User: The starting design is a 63-residue minibinder against a DUF4325 domain-containing protein from Pseudomonadota.

Target: MDVIRVVQDFHPRPAGRYPADGEGNGTTFRERFLLPALRNRTPVVVDLDGAPGYPSSFLEEAFGGLVREQVKPEVIREFLKFKYSQPGFKRYERRIWEHIDRASMVSN

Starting binder: MKNLTPKEIKYGLLIADLMYGKSKNPNEIYEELEKLTDEEFDRIWALAHKYYPEFVAIIEAAQ

In silico complex, binder last:
């Protein structure tokens, strides 16, 4: 089981959708960290602590984008988990699942 | 030149304070940020990033 620490392993200020938006963009995070684990059905824990927050565009591209990259929602729910110590970060996990659910409805 | 609305200044400072990383009550800031729509949060987040040195100067002056 891999623990991906967003701030320590990827970028201290995640934001944007595409590489043109910056190094902390959602496409790069999805491709480098999420897709390899989920396509192999390897459990992955994303640690959200340390960021100043998570813009909705980043979350939608990184996680809603999993559905667009044809990872099945049931695989995502089985293998993707979140970790955070800040109570206010529960909102970001909720938005991530909303983005995944919304992307799944469009693809169906 | 800076043409930010009062709302943009208020929430930009809150987001910049989280970026600065020394907030005494980060959970209160996160709760206040819930009042923004997703579009407003994304837009003001970008303003906090763009004008970060100016916001940090205000934060440091208030300490």
């Amino acid at each position: 089981m891999d623990v991906i620490r967003v701030v320590q392993d990827f970028h201290p200020r995640p934001a944007g959708r595409y590489p043109a938006d910056g190094e902390g963009n959602g496409t790069t995070f999805r491709e480098r960290f999420l897709l390899p684990a989920l396509r192999n059905r390897t459990p992955v824990v994303v640690d959200l602590d340390g960021a100043p927050g998570y813009p909705s565009s980043f979350l939608e591209e990184a996680f809603g984008g999993l559905v667009r990259e044809q990872v099945k929602p049931e695989v995502i729910r089985e293998f993707l988990k979140f970790k955070y110590s800040q109570p206010g970060f529960k909102r970001y996990e909720r938005r991530i699942w909303e983005h995944i659910d919304r992307a799944s409805m469009v693809s169906n | 030149m800076k043409n930010l609305t009062p709302k943009e200044i208020k929430y930009g400072l809150l987001i910049a304070d989280l970026m600065y990383g020394k907030s005494k009550n980060p959970n209160e800031i996160y709760e206040e940020l819930e009042k923004l729509t997703d579009e407003e949060f994304d837009r003001i987040w970008a303003l906090a990033h763009k004008y970060y040195p100016e916001f940090v100067a205000i934060i440091e002056a208030a300490q």

How does it sit?

Model: All structures and outcomes here are computed, with no measured affinities behind them. The binder's first helix rests Leu18 and Met19 on Pro52 in a target loop. From its second helix, Tyr30 reaches target Ala51 and Phe89. Its third helix sets Asp38 against target Arg95, Asp42 against target Ser56, and Trp45 against target Ala15 and Pro55.

User: Call the best design so far the parent. Binder Asp38 forms a salt bridge with target Arg95. Would the aspartate 38 to glutamate variant bind less well than the parent?

Model: No, it is predicted to bind about as well. Glu38 keeps the bridge, lies against target Arg95 and hydrogen-bonds to target Ser56. Either acid seems able to reach the charge. The parent keeps Asp38.

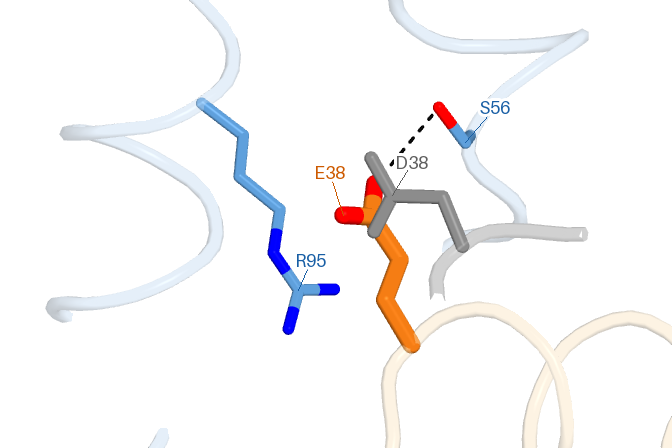
Aspartate 38 to glutamate, with the old side chain gray, the new one orange, and target Ser56 and Arg95 blue. In every panel, a dashed line is a polar contact in that particular model; some don't hold up in repeat predictions, and the text doesn't count them.

User: Binder Tyr30 hydrogen-bonds to the backbone of target Ala51 and leans on target Phe89. Which direction does affinity move with tyrosine 30 to arginine?

Model: Downward, in the prediction, and the variant has no reliable placement. A flexible, charged chain probably substitutes poorly for a ring beside the target's phenylalanine.

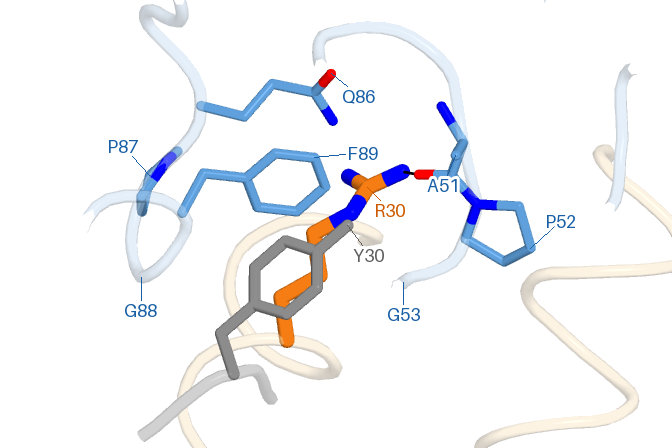
Tyrosine 30 to arginine, near target Ala51, Pro52 and Phe89.

User: Binder Trp45 covers target Ala15 and Pro55. Tell me whether the tryptophan 45 to tyrosine variant gains or loses affinity.

Model: It gains a great deal of predicted affinity. Tyr45 keeps both contacts, adds target Pro52 and Gly53, and hydrogen-bonds to the backbone of target Pro14. The smaller ring likely fits better between the two target loops, with its hydroxyl anchoring it to one. This variant becomes the parent.

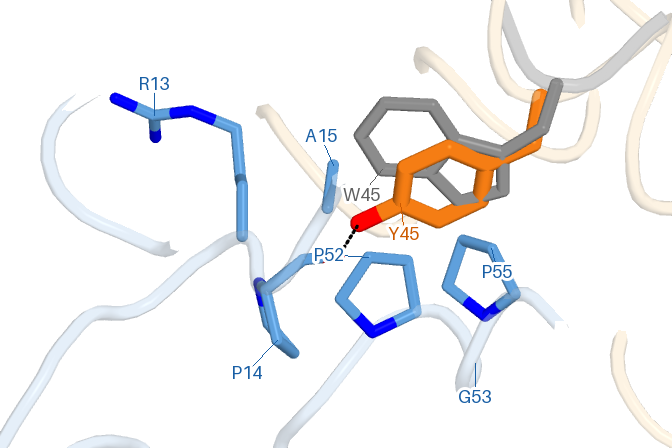
Tryptophan 45 to tyrosine, among target Pro14, Ala15, Pro52, Gly53 and Pro55.

User: Binder Phe41, on the third helix, lies against target Gly53. How does phenylalanine 41 to arginine change affinity?

Model: It is expected to lower it sharply, and no dependable complex emerges. Glycine leaves its backbone open to a flat ring, and burying a charge there is probably costly.

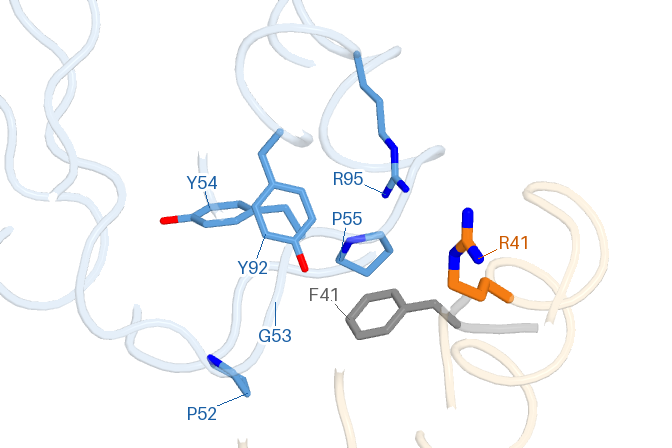
Phenylalanine 41 to arginine, near target Gly53, Tyr92 and Arg95.

User: Binder Tyr45 spans the target loops carrying Pro14 and Pro55. Is binding preserved in the tyrosine 45 to lysine variant?

Model: No, predicted binding is greatly reduced, and the binder's position is uncertain. Lysine can donate a hydrogen bond, but presumably lacks the broad, rigid face these prolines favor.

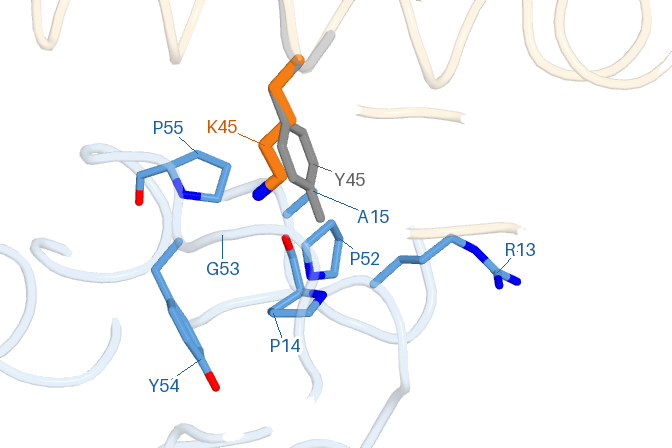
Tyrosine 45 to lysine, overlaid on the parent's pose near target Pro14, Pro52 and Pro55.

User: Binder Leu33, on the second helix, only grazes target Pro52 and Arg91. Is complex formation favored or disfavored by leucine 33 to proline?

Model: Strongly disfavored in the model, with no trustworthy bound arrangement. Proline lacks the backbone hydrogen a helix uses, so it may distort the helix carrying binder Tyr30.

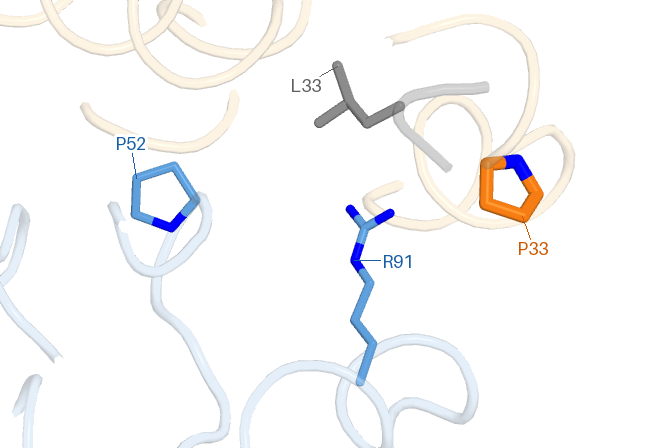
Leucine 33 to proline, overlaid on the parent's pose beside target Pro52 and Arg91.

User: At that same lightly contacting position, would the leucine 33 to alanine variant bind less well than the parent?

Model: Yes, less well by prediction. Ala33 just brushes target Arg91. Contacts explain little here, and alanine suits helices, so leucine's bulk may support the binder's own fold.

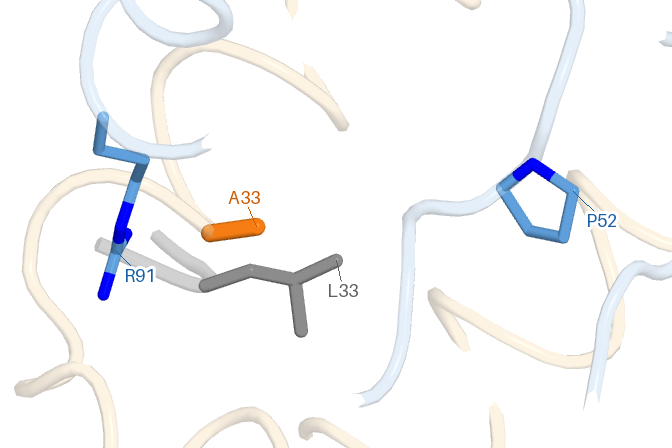
Leucine 33 to alanine, beside target Pro52 and Arg91.

User: In this parent, Tyr30 bonds to target Ala51 and touches target Pro52, Gln86 and Phe89. Which way does affinity move with tyrosine 30 to isoleucine?

Model: Computed affinity moves downward. Ile30 meets target Gln86, Gly88 and Phe89, but loses the hydrogen bond and the proline contact. Nonpolar bulk apparently replaces only part of what tyrosine does.

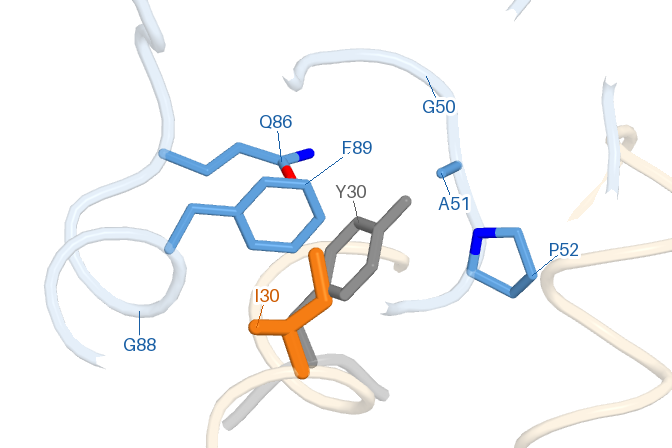
Tyrosine 30 to isoleucine, among target Ala51, Gln86, Gly88 and Phe89.

User: Binder Tyr45 reaches the target's Pro14 backbone. Tell me whether the tyrosine 45 to valine variant gains or loses affinity.

Model: It loses heavily in predicted affinity and cannot be placed with confidence. Valine is probably too short to span the loops, and it has no hydroxyl.

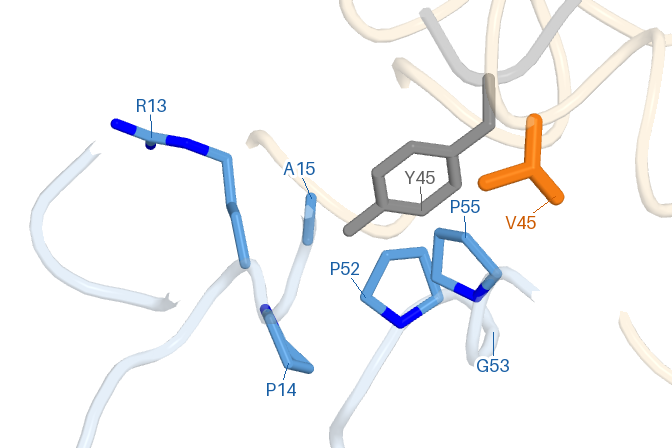
Tyrosine 45 to valine, near target Pro14, Pro52 and Pro55.

User: Binder Met19 touches target Arg13 and Pro52. How does methionine 19 to tyrosine change affinity?

Model: It is predicted to raise it. Tyr19 stays on target Pro52 and hydrogen-bonds to the backbone of target Pro12. Binder Ile15 and Phe41 also reach target Pro52, and binder Asp42 gains a hydrogen bond to target Ser56. The added anchor may seat the whole interface more closely. Tyr19 joins Tyr45 in the parent.

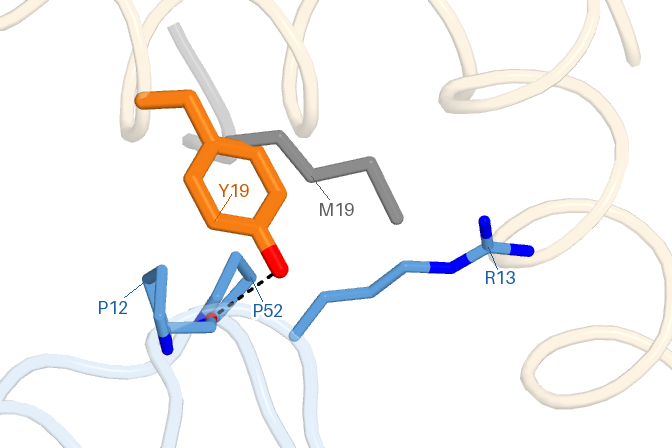
Methionine 19 to tyrosine, beside target Pro12, Arg13 and Pro52.

User: Binder Leu18 also rests on target Pro52. Is binding preserved in the leucine 18 to arginine variant?

Model: No, modelled binding is much reduced. Arg18 still touches that proline, but binder Phe41 leaves it and binder Tyr19 loses its backbone bond. Binder Asn27 and Tyr30 rearrange around target Gln86 and Pro87. A charge in this nonpolar cluster seems to shift the binder.

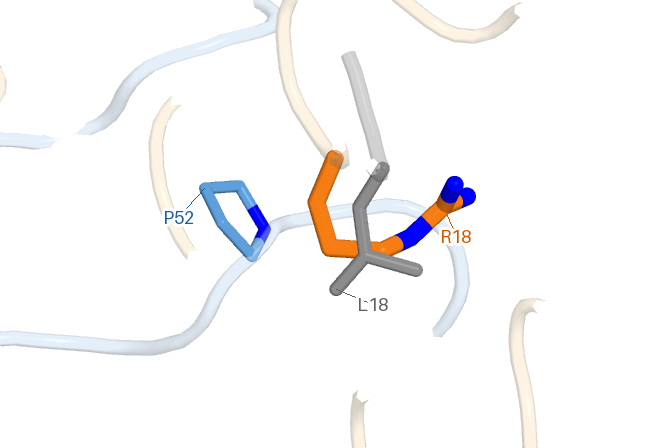
Leucine 18 to arginine, beside target Pro52.

User: Binder Phe41 now lies along target Pro52, Gly53 and Tyr54. Is complex formation favored or disfavored by phenylalanine 41 to tyrosine?

Model: Heavily disfavored, according to the prediction, which leaves the docking unresolved. Only a hydroxyl is added, suggesting a snug site with no room or partner for a polar tip.

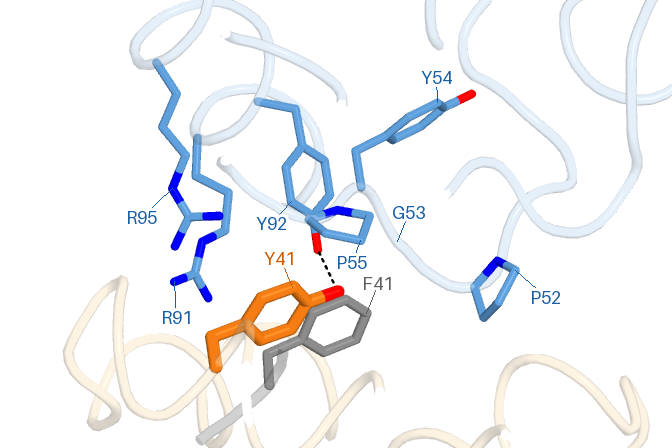
Phenylalanine 41 to tyrosine, near target Pro52, Gly53, Tyr54 and Tyr92.

User: Binder Asp42 touches target Pro55 and hydrogen-bonds to both backbone and side chain of target Ser56. Would the aspartate 42 to methionine variant bind less well than the parent?

Model: Yes, it is expected to bind far less well, and its placement is unreliable. A carboxylate can cap an exposed backbone amide at a helix start, a likely role here that methionine cannot fill.

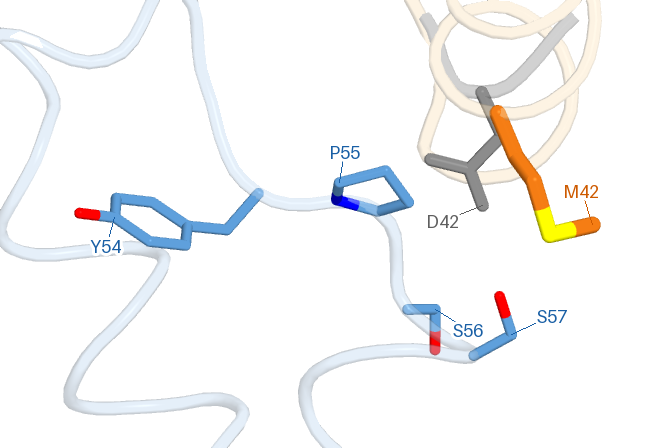
Aspartate 42 to methionine, beside target Pro55 and Ser56.

User: Consider binder Phe41 again, against target Pro52 through Tyr54. Which direction does affinity move with phenylalanine 41 to leucine?

Model: Steeply downward, as computed, without a convincing bound structure. Leucine is also nonpolar, so the ring's size and flatness probably matter as well.

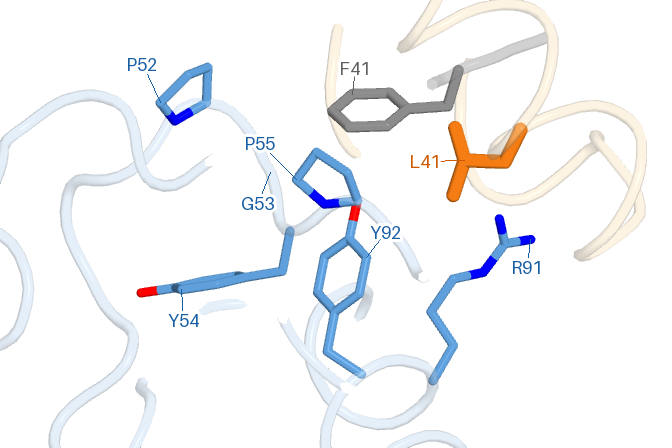
Phenylalanine 41 to leucine, near target Pro52, Gly53 and Tyr54.

User: Binder Tyr30 bridges target Ala51 and Phe89. Tell me whether the tyrosine 30 to serine variant gains or loses affinity.

Model: It loses a lot of predicted affinity, and no clear binding mode remains. Serine keeps a hydroxyl, but likely cannot deliver it to the target backbone or fill the ring's space.

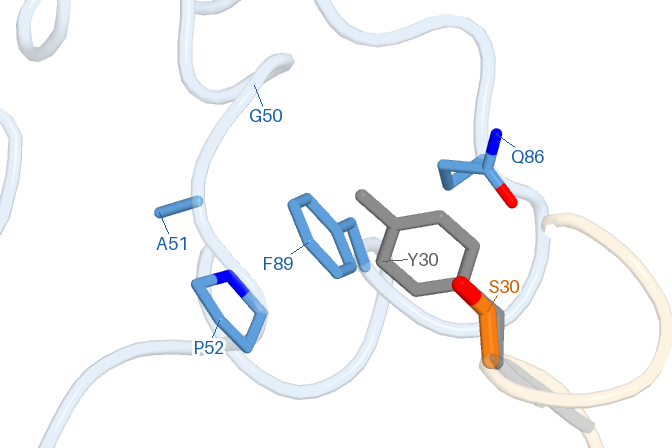
Tyrosine 30 to serine, overlaid on the parent's pose near target Ala51, Gln86 and Phe89.

User: Binder Glu34, on the second helix, hydrogen-bonds to the backbone of target Gly88 and contacts both it and target Arg91. How does glutamate 34 to alanine change affinity?

Model: It raises it in the model. Ala34 hardly meets target Arg91, which now hydrogen-bonds to the binder backbone at Leu33 and Leu36. Trimming the side chain plausibly clears the arginine's path, outweighing the lost contacts. The parent now carries Ala34 too.

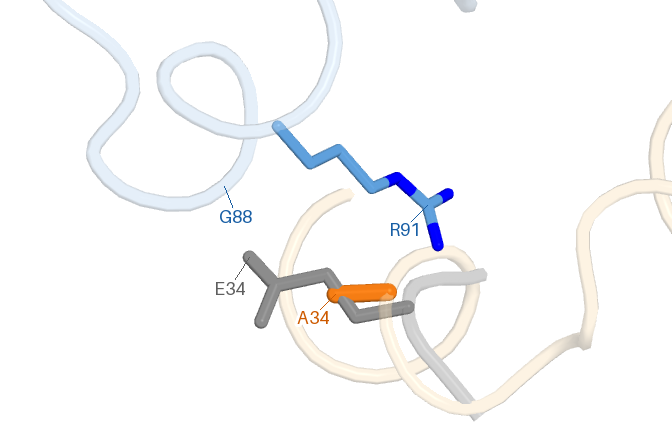
Glutamate 34 to alanine, beside target Gly88 and Arg91.

User: Binder Tyr19 bonds to target Pro12 and leans on target Pro52. Is binding preserved in the tyrosine 19 to arginine variant?

Model: No, it is predicted to fall sharply. Arg19 touches target Pro52 and Arg13, but loses the backbone bond and brings two positive charges together, a likely penalty. The binder's third helix gains contacts, yet its Ile15 and Tyr30 leave target Pro52, and its Leu33 loses the bond to target Arg91.

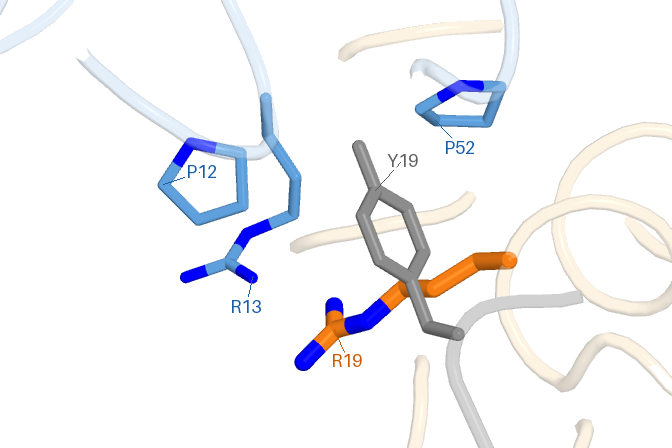
Tyrosine 19 to arginine, beside target Pro12, Arg13 and Pro52.

User: Binder His49, on the third helix, lies against target Arg13. Is complex formation favored or disfavored by histidine 49 to aspartate?

Model: Strongly disfavored in the prediction. Despite its opposite charge, Asp49 scarcely reaches the arginine. Binder Ile15 and Phe41 lose target Pro52, and binder Tyr19 loses its backbone bond. Contact with the histidine ring may help hold the binder in register.

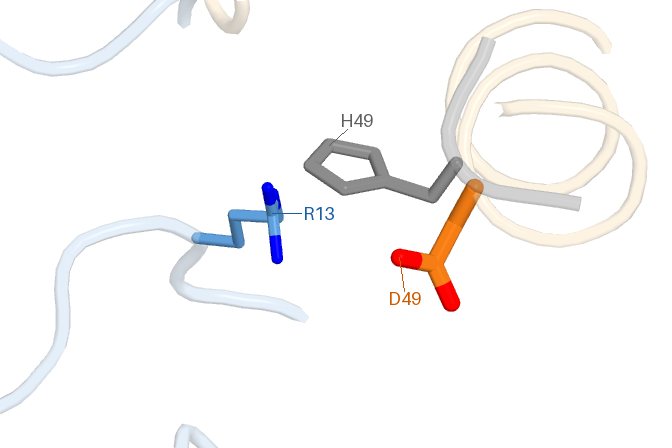
Histidine 49 to aspartate, beside target Arg13.

User: Binder Ala34 makes only glancing contact with target Arg91. Would the alanine 34 to tryptophan variant bind less well than the parent?

Model: Yes, far less well, as modelled. Trp34 presses on target Gly88, Phe89 and Arg91 and hydrogen-bonds to target Tyr92. However, the binder's backbone bonds to target Arg91 vanish, and binder Asp38 loses its packing against target Arg95. The bulk seems to displace interactions worth more than those it adds.

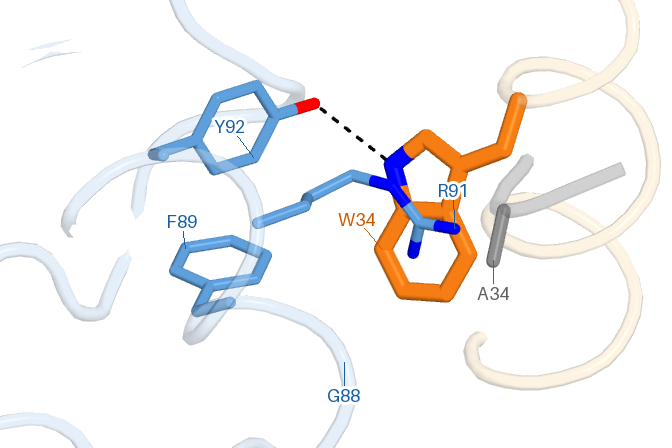
Alanine 34 to tryptophan, among target Gly88, Phe89, Arg91 and Tyr92.

User: Which design ranks best overall?

Model: The one combining tryptophan 45 to tyrosine, methionine 19 to tyrosine and glutamate 34 to alanine. It is predicted to bind far better than the start, with a confidently modelled interface.

Best design: MKNLTPKEIKYGLLIADLYYGKSKNPNEIYEELAKLTDEEFDRIYALAHKYYPEFVAIIEAAQ

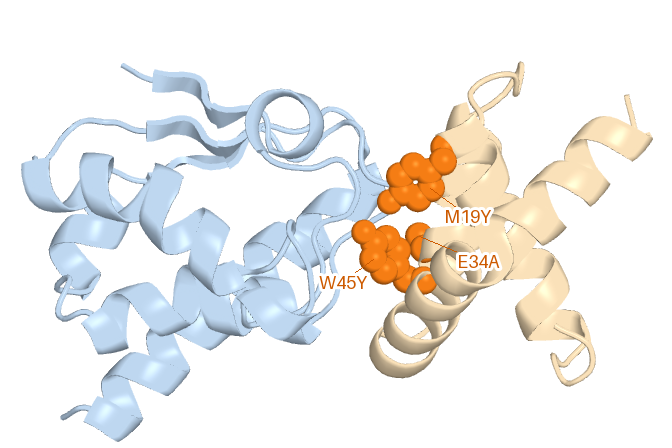
The whole final complex, with the target pale blue, the binder pale orange, and side chains that differ from the start as orange spheres.

User: What does this target want from a binder?

Model: The predictions favor nonpolar and aromatic side chains around target Pro52, supplied by binder Ile15, Leu18, Tyr19, Tyr30, Phe41 and Tyr45. Tyrosine suits binder positions 19, 30 and 45, where it also bonds to the target backbone at Pro12, Ala51 and Pro14 respectively. Position 41 prefers phenylalanine to tyrosine, leucine or arginine.

Around that core, they favor binder Asp42 for hydrogen bonds to target Ser56, binder His49 against target Arg13, and either acid at binder position 38 for target Arg95. Leucine is preferred at binder position 33, and a small residue at 34 appears to let target Arg91 reach the binder backbone.

They disfavor positive charges in the cluster around target Pro52, replacing its rings with smaller nonaromatic side chains, proline at binder position 33, and bulk at 34, even when that bulk makes new contacts.